Biochemist: The target is the Impact N-terminal domain-containing protein from Pinctada imbricata.

Target sequence: MAPRAEDVLTVDIREKDELDKMEMVNTKSLVEAGNKFKGSGMPVKCINDVRKMYKKVVSDASYAGANHNVLVYRTDEEDGFCDDSEFGAGKRLLSILRQKNVKNIAVVVSRWYGGRQIGPKRFDMMEKILFDVLNELKM

Starting minibinder: YEEEIQILTDIYFRVENGESDNLSKQLQELHFARLLIKIAQKKQRGGSLDEEEYEDLRGIIRHLKEEEYPNFTEQDVENVMRIARILLNS

Predicted complex (target, then binder):
């Protein structure tokens, strides 16, 4: 059976209950030329926290229809990112976290298509969202 | 596109169910397979791809050539790249 288009990672109903209890900051949306951007973030200690956070984001109805959910994280174990086909975005966002010495965090920056392509400006929008997440987390 | 979707589905679940020490790469691998399934299903229903979807297909091909994907076998890489090219050109 093919995976559902909306889900990257399989989440069963018991796991969904656990994920629903997790608390994250969620930014206001930014819109540019019909493209919507939104950020979510939380402190994390380990890679398992990052996996759970990402599962929550991609399985949550409020993120339904997002074309890209760009993950970036820094933990004591590893730093990393996943572009979700927004190629280049994760590396750029991780670079910012490293430059600002922000650690123990996971962030997802989500983008919904709508209207026209905005080219490189989409990365500027994603950076703005990252800064909003950091501000909301007081990090 | 039934055969292509089945191939990608098998890859997807094998990677998802496997152990991985590299969350970033595992997620990227899952996303490649999922995105190709989604695009194949859209085309199977008679839909047309938008420019973003075409750029996504080209990006997958480029990354498979330039990067290592530890949970993909050599056959997985060949299959994902071949299927991406089929979807790009059809």
């Amino acid at each position: 059976m093919a995976p559902r288009a909306e889900d990257v990672l399989t989440v069963d109903i018991r796991e969904k209950d656990e994920l629903d209890k997790m608390e994250m900051v969620n930014t206001k949306s930014l819109v540019e030329a019909g493209n919507k951007f939104k950020g979510s973030g939380m402190p994390v200690k380990c890679i398992n926290d990052v996996r759970k956070m990402y599962k929550k984001v991609v399985s949550d109805a409020s993120y339904a229809g997002a074309n890209h959910n760009v993950l970036v994280y820094r933990t004591d174990e590893e730093d990393g990112f996943c572009d979700d086909s927004e190629f280049g975005a994760g590396k750029r966002l991780l670079s910012i976290l490293r430059q600002k010495n922000v650690k123990n965090i996971a962030v997802v920056v989500s983008r919904w298509y709508g209207g026209r392509q905005i080219g490189p400006k989409r990365f500027d929008m994603m950076e703005k969202i990252l800064f909003d997440v950091l501000n909301e987390l007081k990090m | 596109y039934e055969e292509e979707i089945q191939i990608l589905t098998d890859i997807y679940f094998r990677v998802e169910n496997g152990e991985s020490d590299n969350l970033s790469k595992q997620l990227q691998e899952l996303h490649f397979a999922r995105l190709l399934i989604k695009i194949a299903q859209k085309k199977q229903r008679g839909g047309s791809l938008d420019e973003e979807e075409y750029e996504d297909l080209r990006g997958i091909i480029r990354h498979l050539k330039e990067e290592e994907y530890p949970n993909f076998t050599e056959q997985d890489v060949e299959n994902v790249m071949r299927i991406a090219r089929i979807l790009l050109n059809s």

Structural biologist: All structures and binding effects here are model predictions, with no experimental measurement behind them.

Biochemist: The first variant combines T9M in the binder's first helix with D50F in a loop. What happens?

Structural biologist: Predicted affinity decreases sharply. Thr9 packs against target Ala2 and Pro3, whereas Met9 lies along Pro3, Arg4 and Ala5. Phe50 rests on target Tyr113, which Asp50 only grazes, while binder Phe13 leaves Pro3. These contacts don't explain so large a drop.

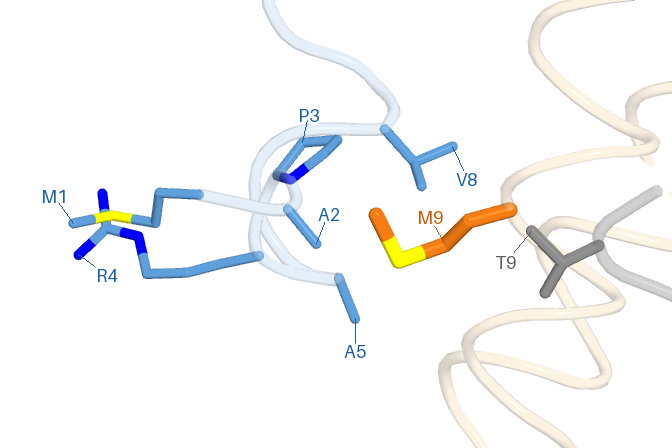
T9M near target Pro3, Arg4 and Ala5, with the old side chain gray, the new one orange and target residues blue. These views use one predicted model apiece and draw its polar contacts as dashes; a bond that most other predictions lack is treated as absent in the text.

Biochemist: What about F32S in helix 2 with E51W in helix 3?

Structural biologist: The modelled interface deteriorates. Serine gives up Phe32's packing against target Phe87, and Trp51 simply touches target Gln117 as glutamate does. Losing the aromatic contact is a plausible cause, though the mutations aren't separated.

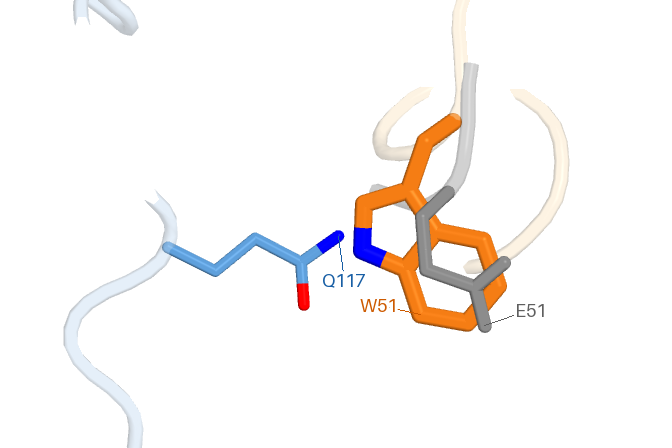
E51W beside target Gln117.

Biochemist: And Q28E alone, in helix 2?

Structural biologist: Predicted affinity increases, making this the new baseline. Glu28 keeps glutamine's packing on target Cys82 and adds hydrogen bonds to the backbone of Asp83 and Asp84. A carboxylate is a good acceptor for backbone amides, which apparently outweighs repulsion from Asp83.

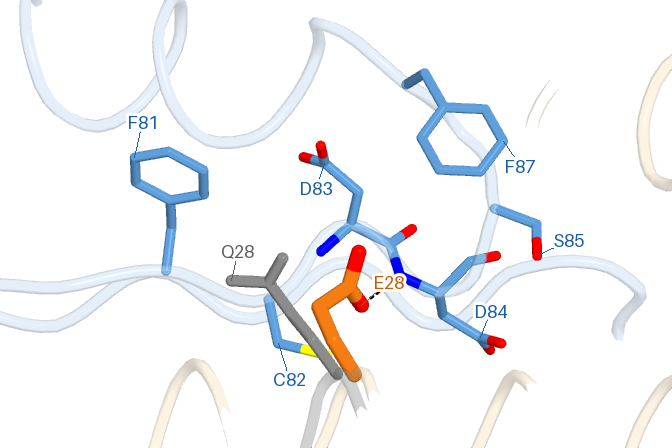
Q28E with target Cys82, Asp83 and Asp84.

Biochemist: How does L30V in helix 2 fare alongside E52M in helix 3?

Structural biologist: The modelled interface deteriorates badly. Val30 packs on target Val8, which leucine hardly reaches. Met52 stays against target Tyr113 but lacks Glu52's salt bridge to Arg111 and hydrogen bond to His68. Those polar losses may contribute, as may binder Glu28 losing its bond to Asp84.

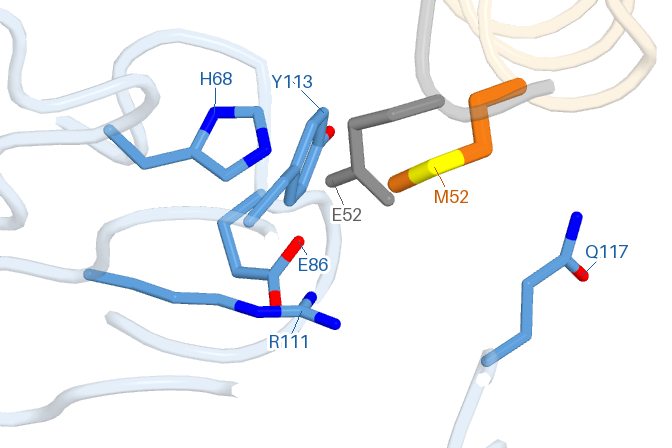
E52M among target His68, Arg111 and Tyr113.

Biochemist: Take L23K in helix 2 together with G59V in helix 3.

Structural biologist: Predicted affinity decreases steeply, and the complex can't be modelled reliably. In the baseline, Leu23 nestles among target Ile47, Val50, Arg51 and Tyr73, while Gly59 skims Phe87. A charge in that largely hydrophobic pocket is probably costly, but valine could also crowd its surroundings.

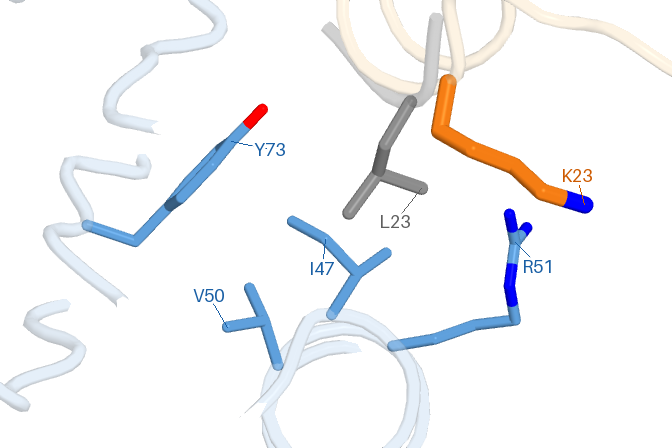
L23K laid onto the earlier design's pose, with target Ile47, Val50, Arg51 and Tyr73.

Biochemist: Binder position 28 faces acidic residues. What does E28R do?

Structural biologist: It brings a large decrease in predicted affinity. Arg28 loses glutamate's backbone hydrogen bonds, only brushes target Phe81, Cys82 and Asp83, and the binder shifts. Arginine forms no salt bridge here, which suggests that local geometry matters more than opposite charge.

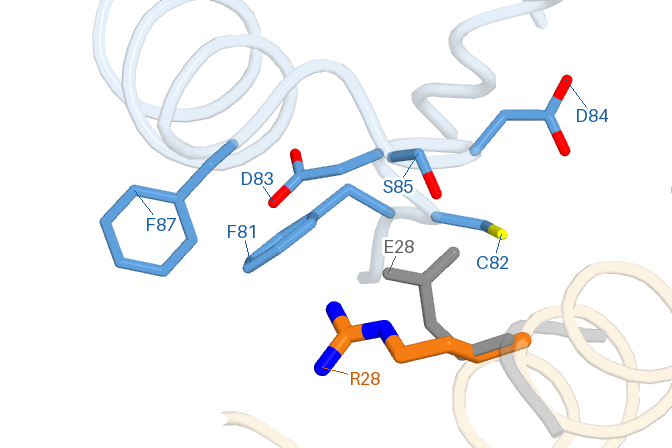
E28R near target Phe81, Cys82 and Asp83.

Biochemist: What follows from D50S, in the loop before helix 3?

Structural biologist: The modelled interface deteriorates markedly. Asp50 leans on target Tyr113 in this baseline, and serine has no lasting contact. Binder Asp56 also leaves target Ser85, and Glu28 loses its Asp84 bond. Aspartate may help position helix 3, since it often stabilizes the start of a helix.

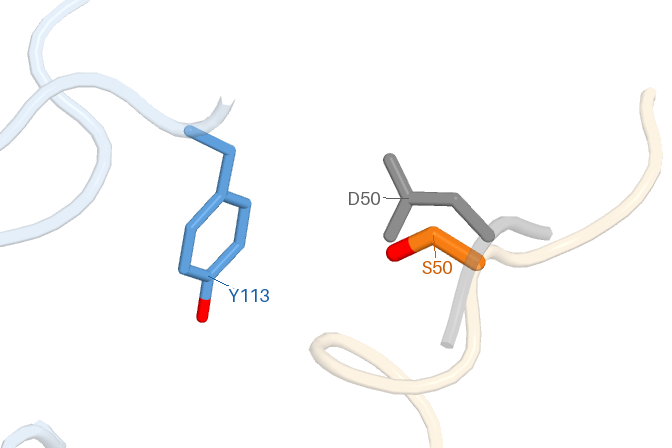
D50S beside target Tyr113.

Biochemist: And the helix 2 pair E28V and R34M?

Structural biologist: Predicted affinity decreases greatly, with no trustworthy pose left. Baseline Arg34 runs along target Arg4 through Val8, hydrogen bonding to the backbone of Ala5 and Asp7. Neither hydrophobic replacement can reproduce the side-chain hydrogen bonds of Arg34 or Glu28, so either could be responsible.

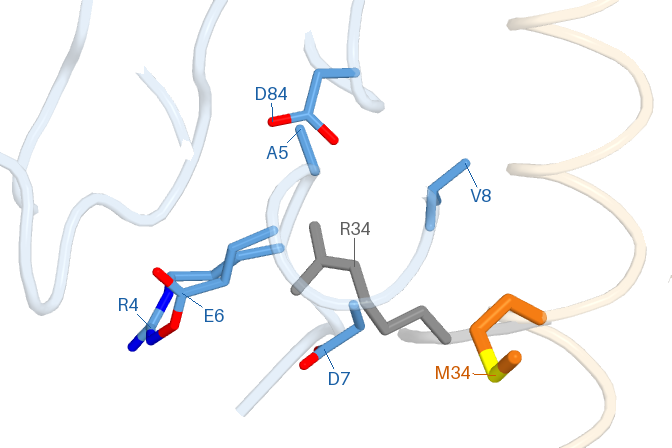
R34M with target Arg4 through Val8, and Asp84.

Biochemist: What comes of H31Q in helix 2 plus E55D in helix 3?

Structural biologist: The modelled interface improves, and both mutations enter the baseline. Gln31 retains histidine's hydrogen bonds to target Tyr54 and Asp84, trading packing on Val8 for Tyr54 and Cys82. Asp55 hydrogen bonds to target Gln117, which Glu55 scarcely meets. The binder also shifts, letting its Tyr12 bond to Tyr54, so the credit can't be assigned.

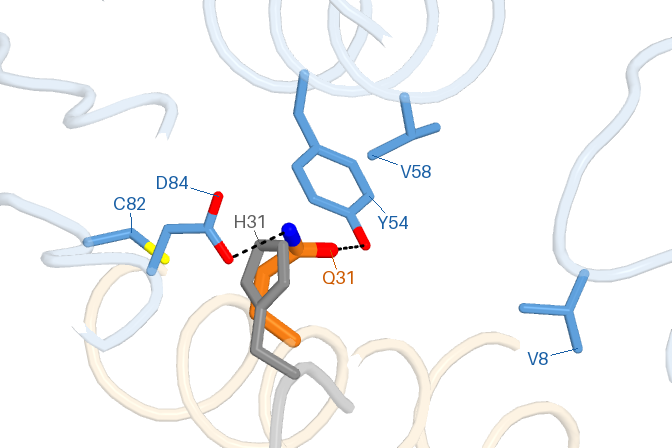
H31Q among target Val8, Tyr54, Cys82 and Asp84.

Biochemist: Now N22T, in the loop before helix 2, with E52A?

Structural biologist: Predicted affinity decreases. Position 22 stays at the fringe of target Glu78. Ala52 still touches target Tyr113 but cannot bond to His68 or Arg111, and binder Asp55 lets go of Gln117. The thinner polar network seems the likelier cause.

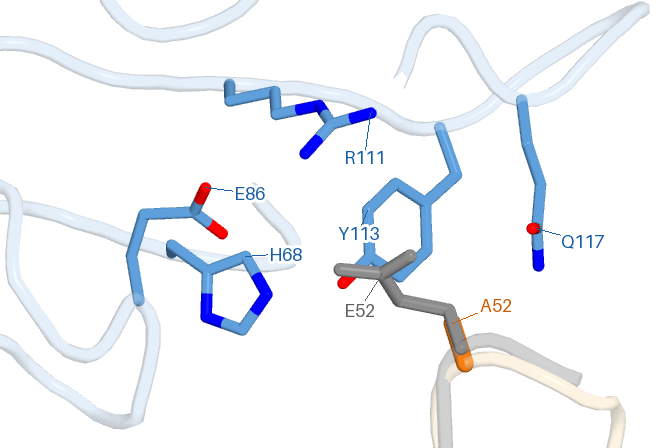
E52A near target His68, Arg111 and Tyr113.

Biochemist: How about I5A and E16R, both in helix 1?

Structural biologist: The modelled interface deteriorates severely. Ala5 loses isoleucine's faint contact with the target's Ala5, and position 16 swaps a marginal contact with target Lys55 for marginal ones with Val8 and Thr10. The binder moves, breaking its Tyr12 bond to Tyr54. Such weak direct contacts leave the cause unclear.

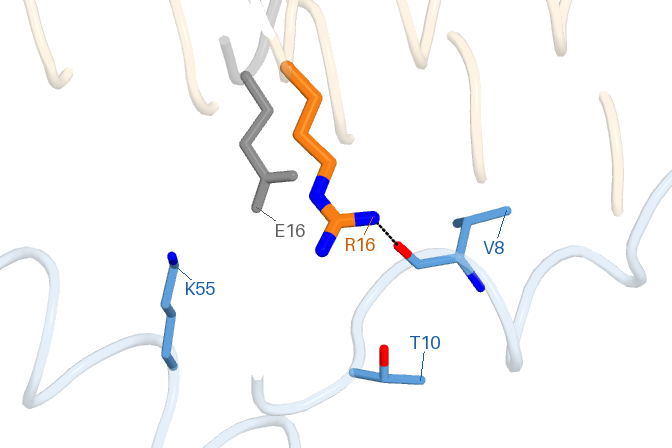
E16R with target Val8, Thr10 and Lys55.

Biochemist: What is the effect of Q26L and E28D in helix 2?

Structural biologist: Predicted affinity decreases. Leucine can't make Gln26's hydrogen bond to target Arg51, and the shorter Asp28 loses the backbone bond to Asp83, barely reaching it or Cys82. Binder Tyr12 and Gln31 also stop bonding to Tyr54. Either mutation might account for the decline.

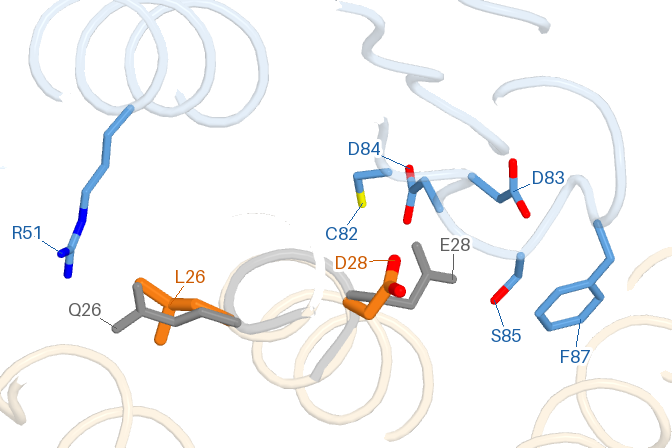
E28D and Q26L with target Arg51, Cys82 and Asp83.

Biochemist: And L23F combined with D50E?

Structural biologist: There is a large deterioration in the modelled interface. Phe23 occupies leucine's pocket but loses a backbone hydrogen bond to target Glu78, while Glu50 comes away from Tyr113. Replacing Asp50 alone is already costly in the predictions, so phenylalanine needn't be the culprit.

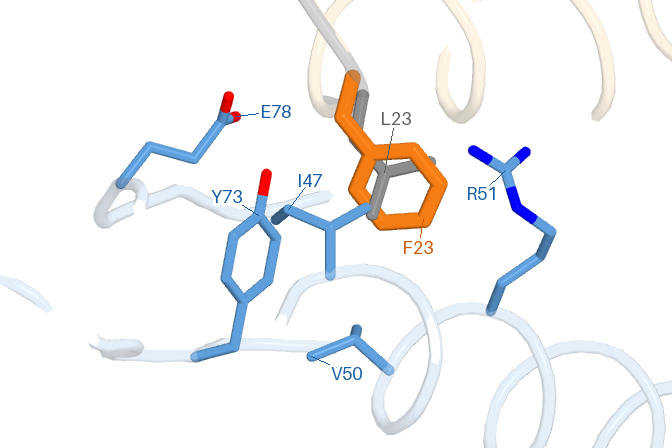
L23F among target Ile47, Val50, Arg51, Tyr73 and Glu78.

Biochemist: Consider Y12I in helix 1 with R34K.

Structural biologist: Predicted affinity decreases substantially, and the binder shifts. Ile12 loses tyrosine's packing on target Val8 and its hydrogen bond to Tyr54. Arg34 bonds to the backbone of target Val8 and Val58 here, whereas Lys34 merely grazes Ala5 and Leu9. Positive charge alone may not replace arginine's broad hydrogen-bonding group, though Tyr12's loss confounds that reading.

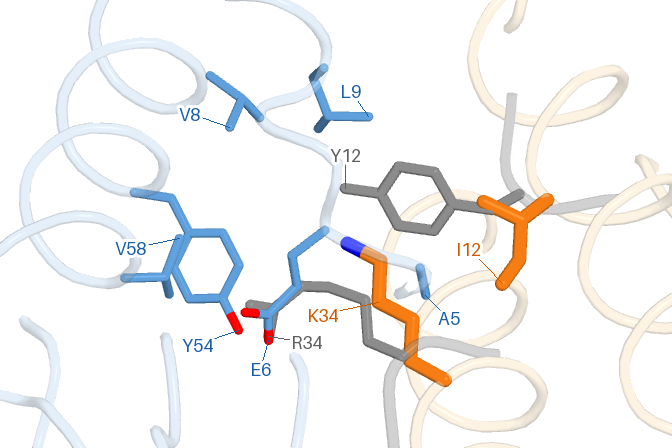
R34K and Y12I near target Val8, Tyr54 and Val58.

Biochemist: What about F13Y in helix 1 with E52N?

Structural biologist: Predicted affinity is essentially unchanged, so the baseline stays. Position 13 moves from target Pro3, Asp7 and Val8 to Leu9 and a backbone hydrogen bond with Thr10. Asn52 gives up His68 and Arg111 but keeps Tyr113 and bonds to Gln117. The salt bridge thus looks dispensable when other polar contacts form.

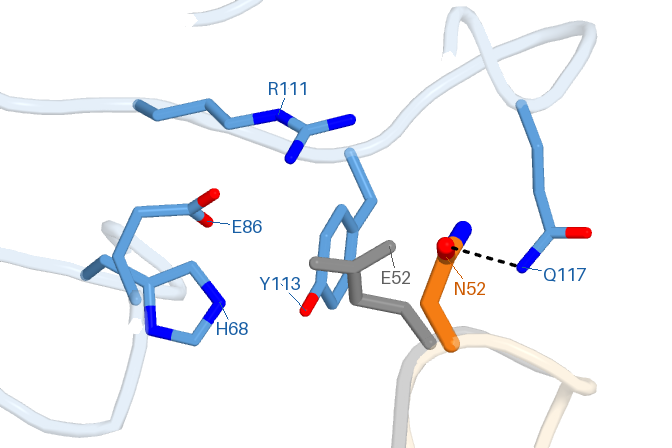
E52N with target His68, Arg111, Tyr113 and Gln117.

Biochemist: And Q31D paired with D50N?

Structural biologist: The modelled interface deteriorates strongly. Asp31 keeps the hydrogen bond to target Tyr54 but replaces the one to Asp84 with a close like charge. Asn50 still packs on Tyr113. Repulsion is a reasonable suspect, but so is the loss of Asp50.

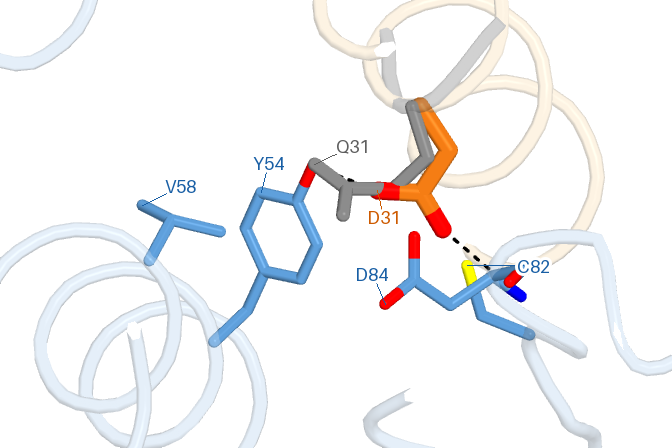
Q31D among target Tyr54, Cys82 and Asp84.

Biochemist: How do the loop mutations D21G and N22K turn out?

Structural biologist: Predicted affinity decreases by a wide margin. Both original residues barely reach target Glu78; Lys22 now packs against it, and Gly21 has no stable contact. Binder Ser24 gains a bond to Glu78 but loses one to the Phe81 backbone. Glycine may loosen the loop leading into helix 2, though contacts alone can't establish that.

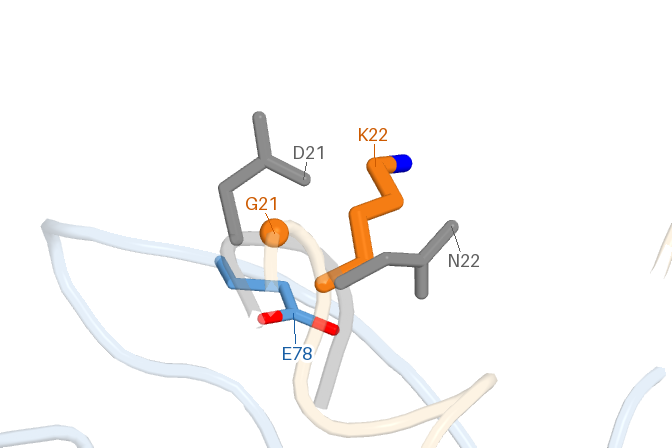
N22K and D21G beside target Glu78.

Biochemist: What happens with E28D and L35K in helix 2?

Structural biologist: Predicted affinity increases, and this becomes the baseline. Leu35 hardly touches target Ser85, but Lys35 forms a salt bridge with Asp84 and hydrogen bonds to Ser85 and the backbone of Asn67 and Asp84. Asp28 again makes only glancing contact, and the binder's hydrogen bonds to Tyr54 disappear. Lysine's network probably outweighs those losses, although it isn't tested alone.

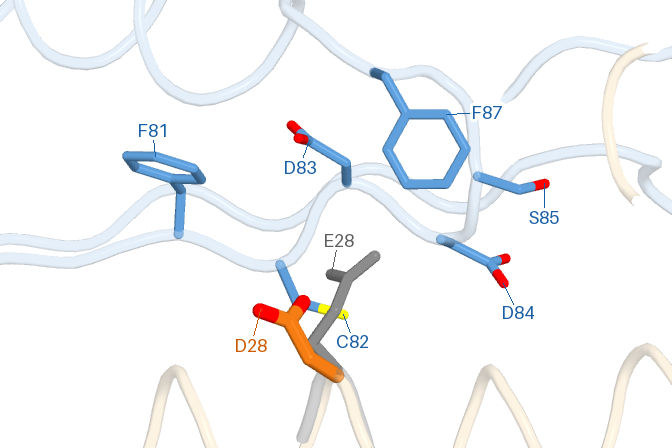
E28D near target Phe81, Cys82 and Asp83.

Biochemist: And N22S with D55E?

Structural biologist: The modelled interface holds about steady, and neither mutation is kept. Ser22 is as peripheral to target Glu78 as asparagine, and Glu55 preserves the hydrogen bond to Gln117, although binder Glu52 loses its own. Either acid appears to serve at position 55.

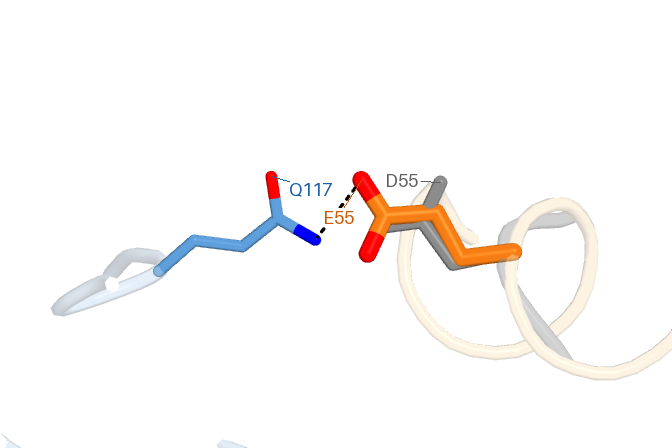
D55E beside target Gln117.

Biochemist: Which design comes out best overall?

Structural biologist: The one carrying Q28D, H31Q, L35K and E55D relative to the start. Its predicted affinity is much higher, and its interface is modelled with confidence.

Final sequence: YEEEIQILTDIYFRVENGESDNLSKQLDELQFARKLIKIAQKKQRGGSLDEEEYDDLRGIIRHLKEEEYPNFTEQDVENVMRIARILLNS

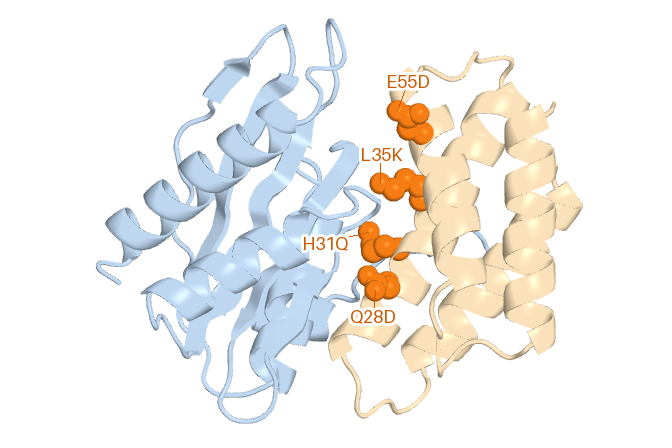
The whole final complex, with the target pale blue, the binder pale orange and side chains that differ from the start as orange spheres.

Biochemist: So what does this target want from a binder?

Structural biologist: The predictions favor hydrophobic anchors flanked by well-placed polar groups, mainly on helix 2. Binder Leu23 fills the pocket at target Ile47, Val50 and Tyr73, Leu27 covers Tyr54 and Cys82, and Phe32 meets Phe87. Gln26 bonds to target Arg51 and Arg34 to the target backbone, while neutral Gln31 and positive Lys35 engage Asp84. Position 28 does best with an acid: glutamate helps on its own, and aspartate is accommodated alongside Lys35.

On either side, binder Tyr12 and Phe13 supply aromatic packing around target Val8. Asp50 sits against target Tyr113, position 52 appears to prefer a polar side chain near Arg111 and Gln117, and either acid at 55 reaches Gln117.

The clearest things to avoid are arginine at 28 and serine at 50, and every other replacement of Asp50 also appears in a much poorer model. Paired mutations argue more tentatively against a charge at 23, an acid at 31, glycine at 21, nonpolar residues at 26, 28 or 52, and giving up Tyr12, Phe32 or Arg34.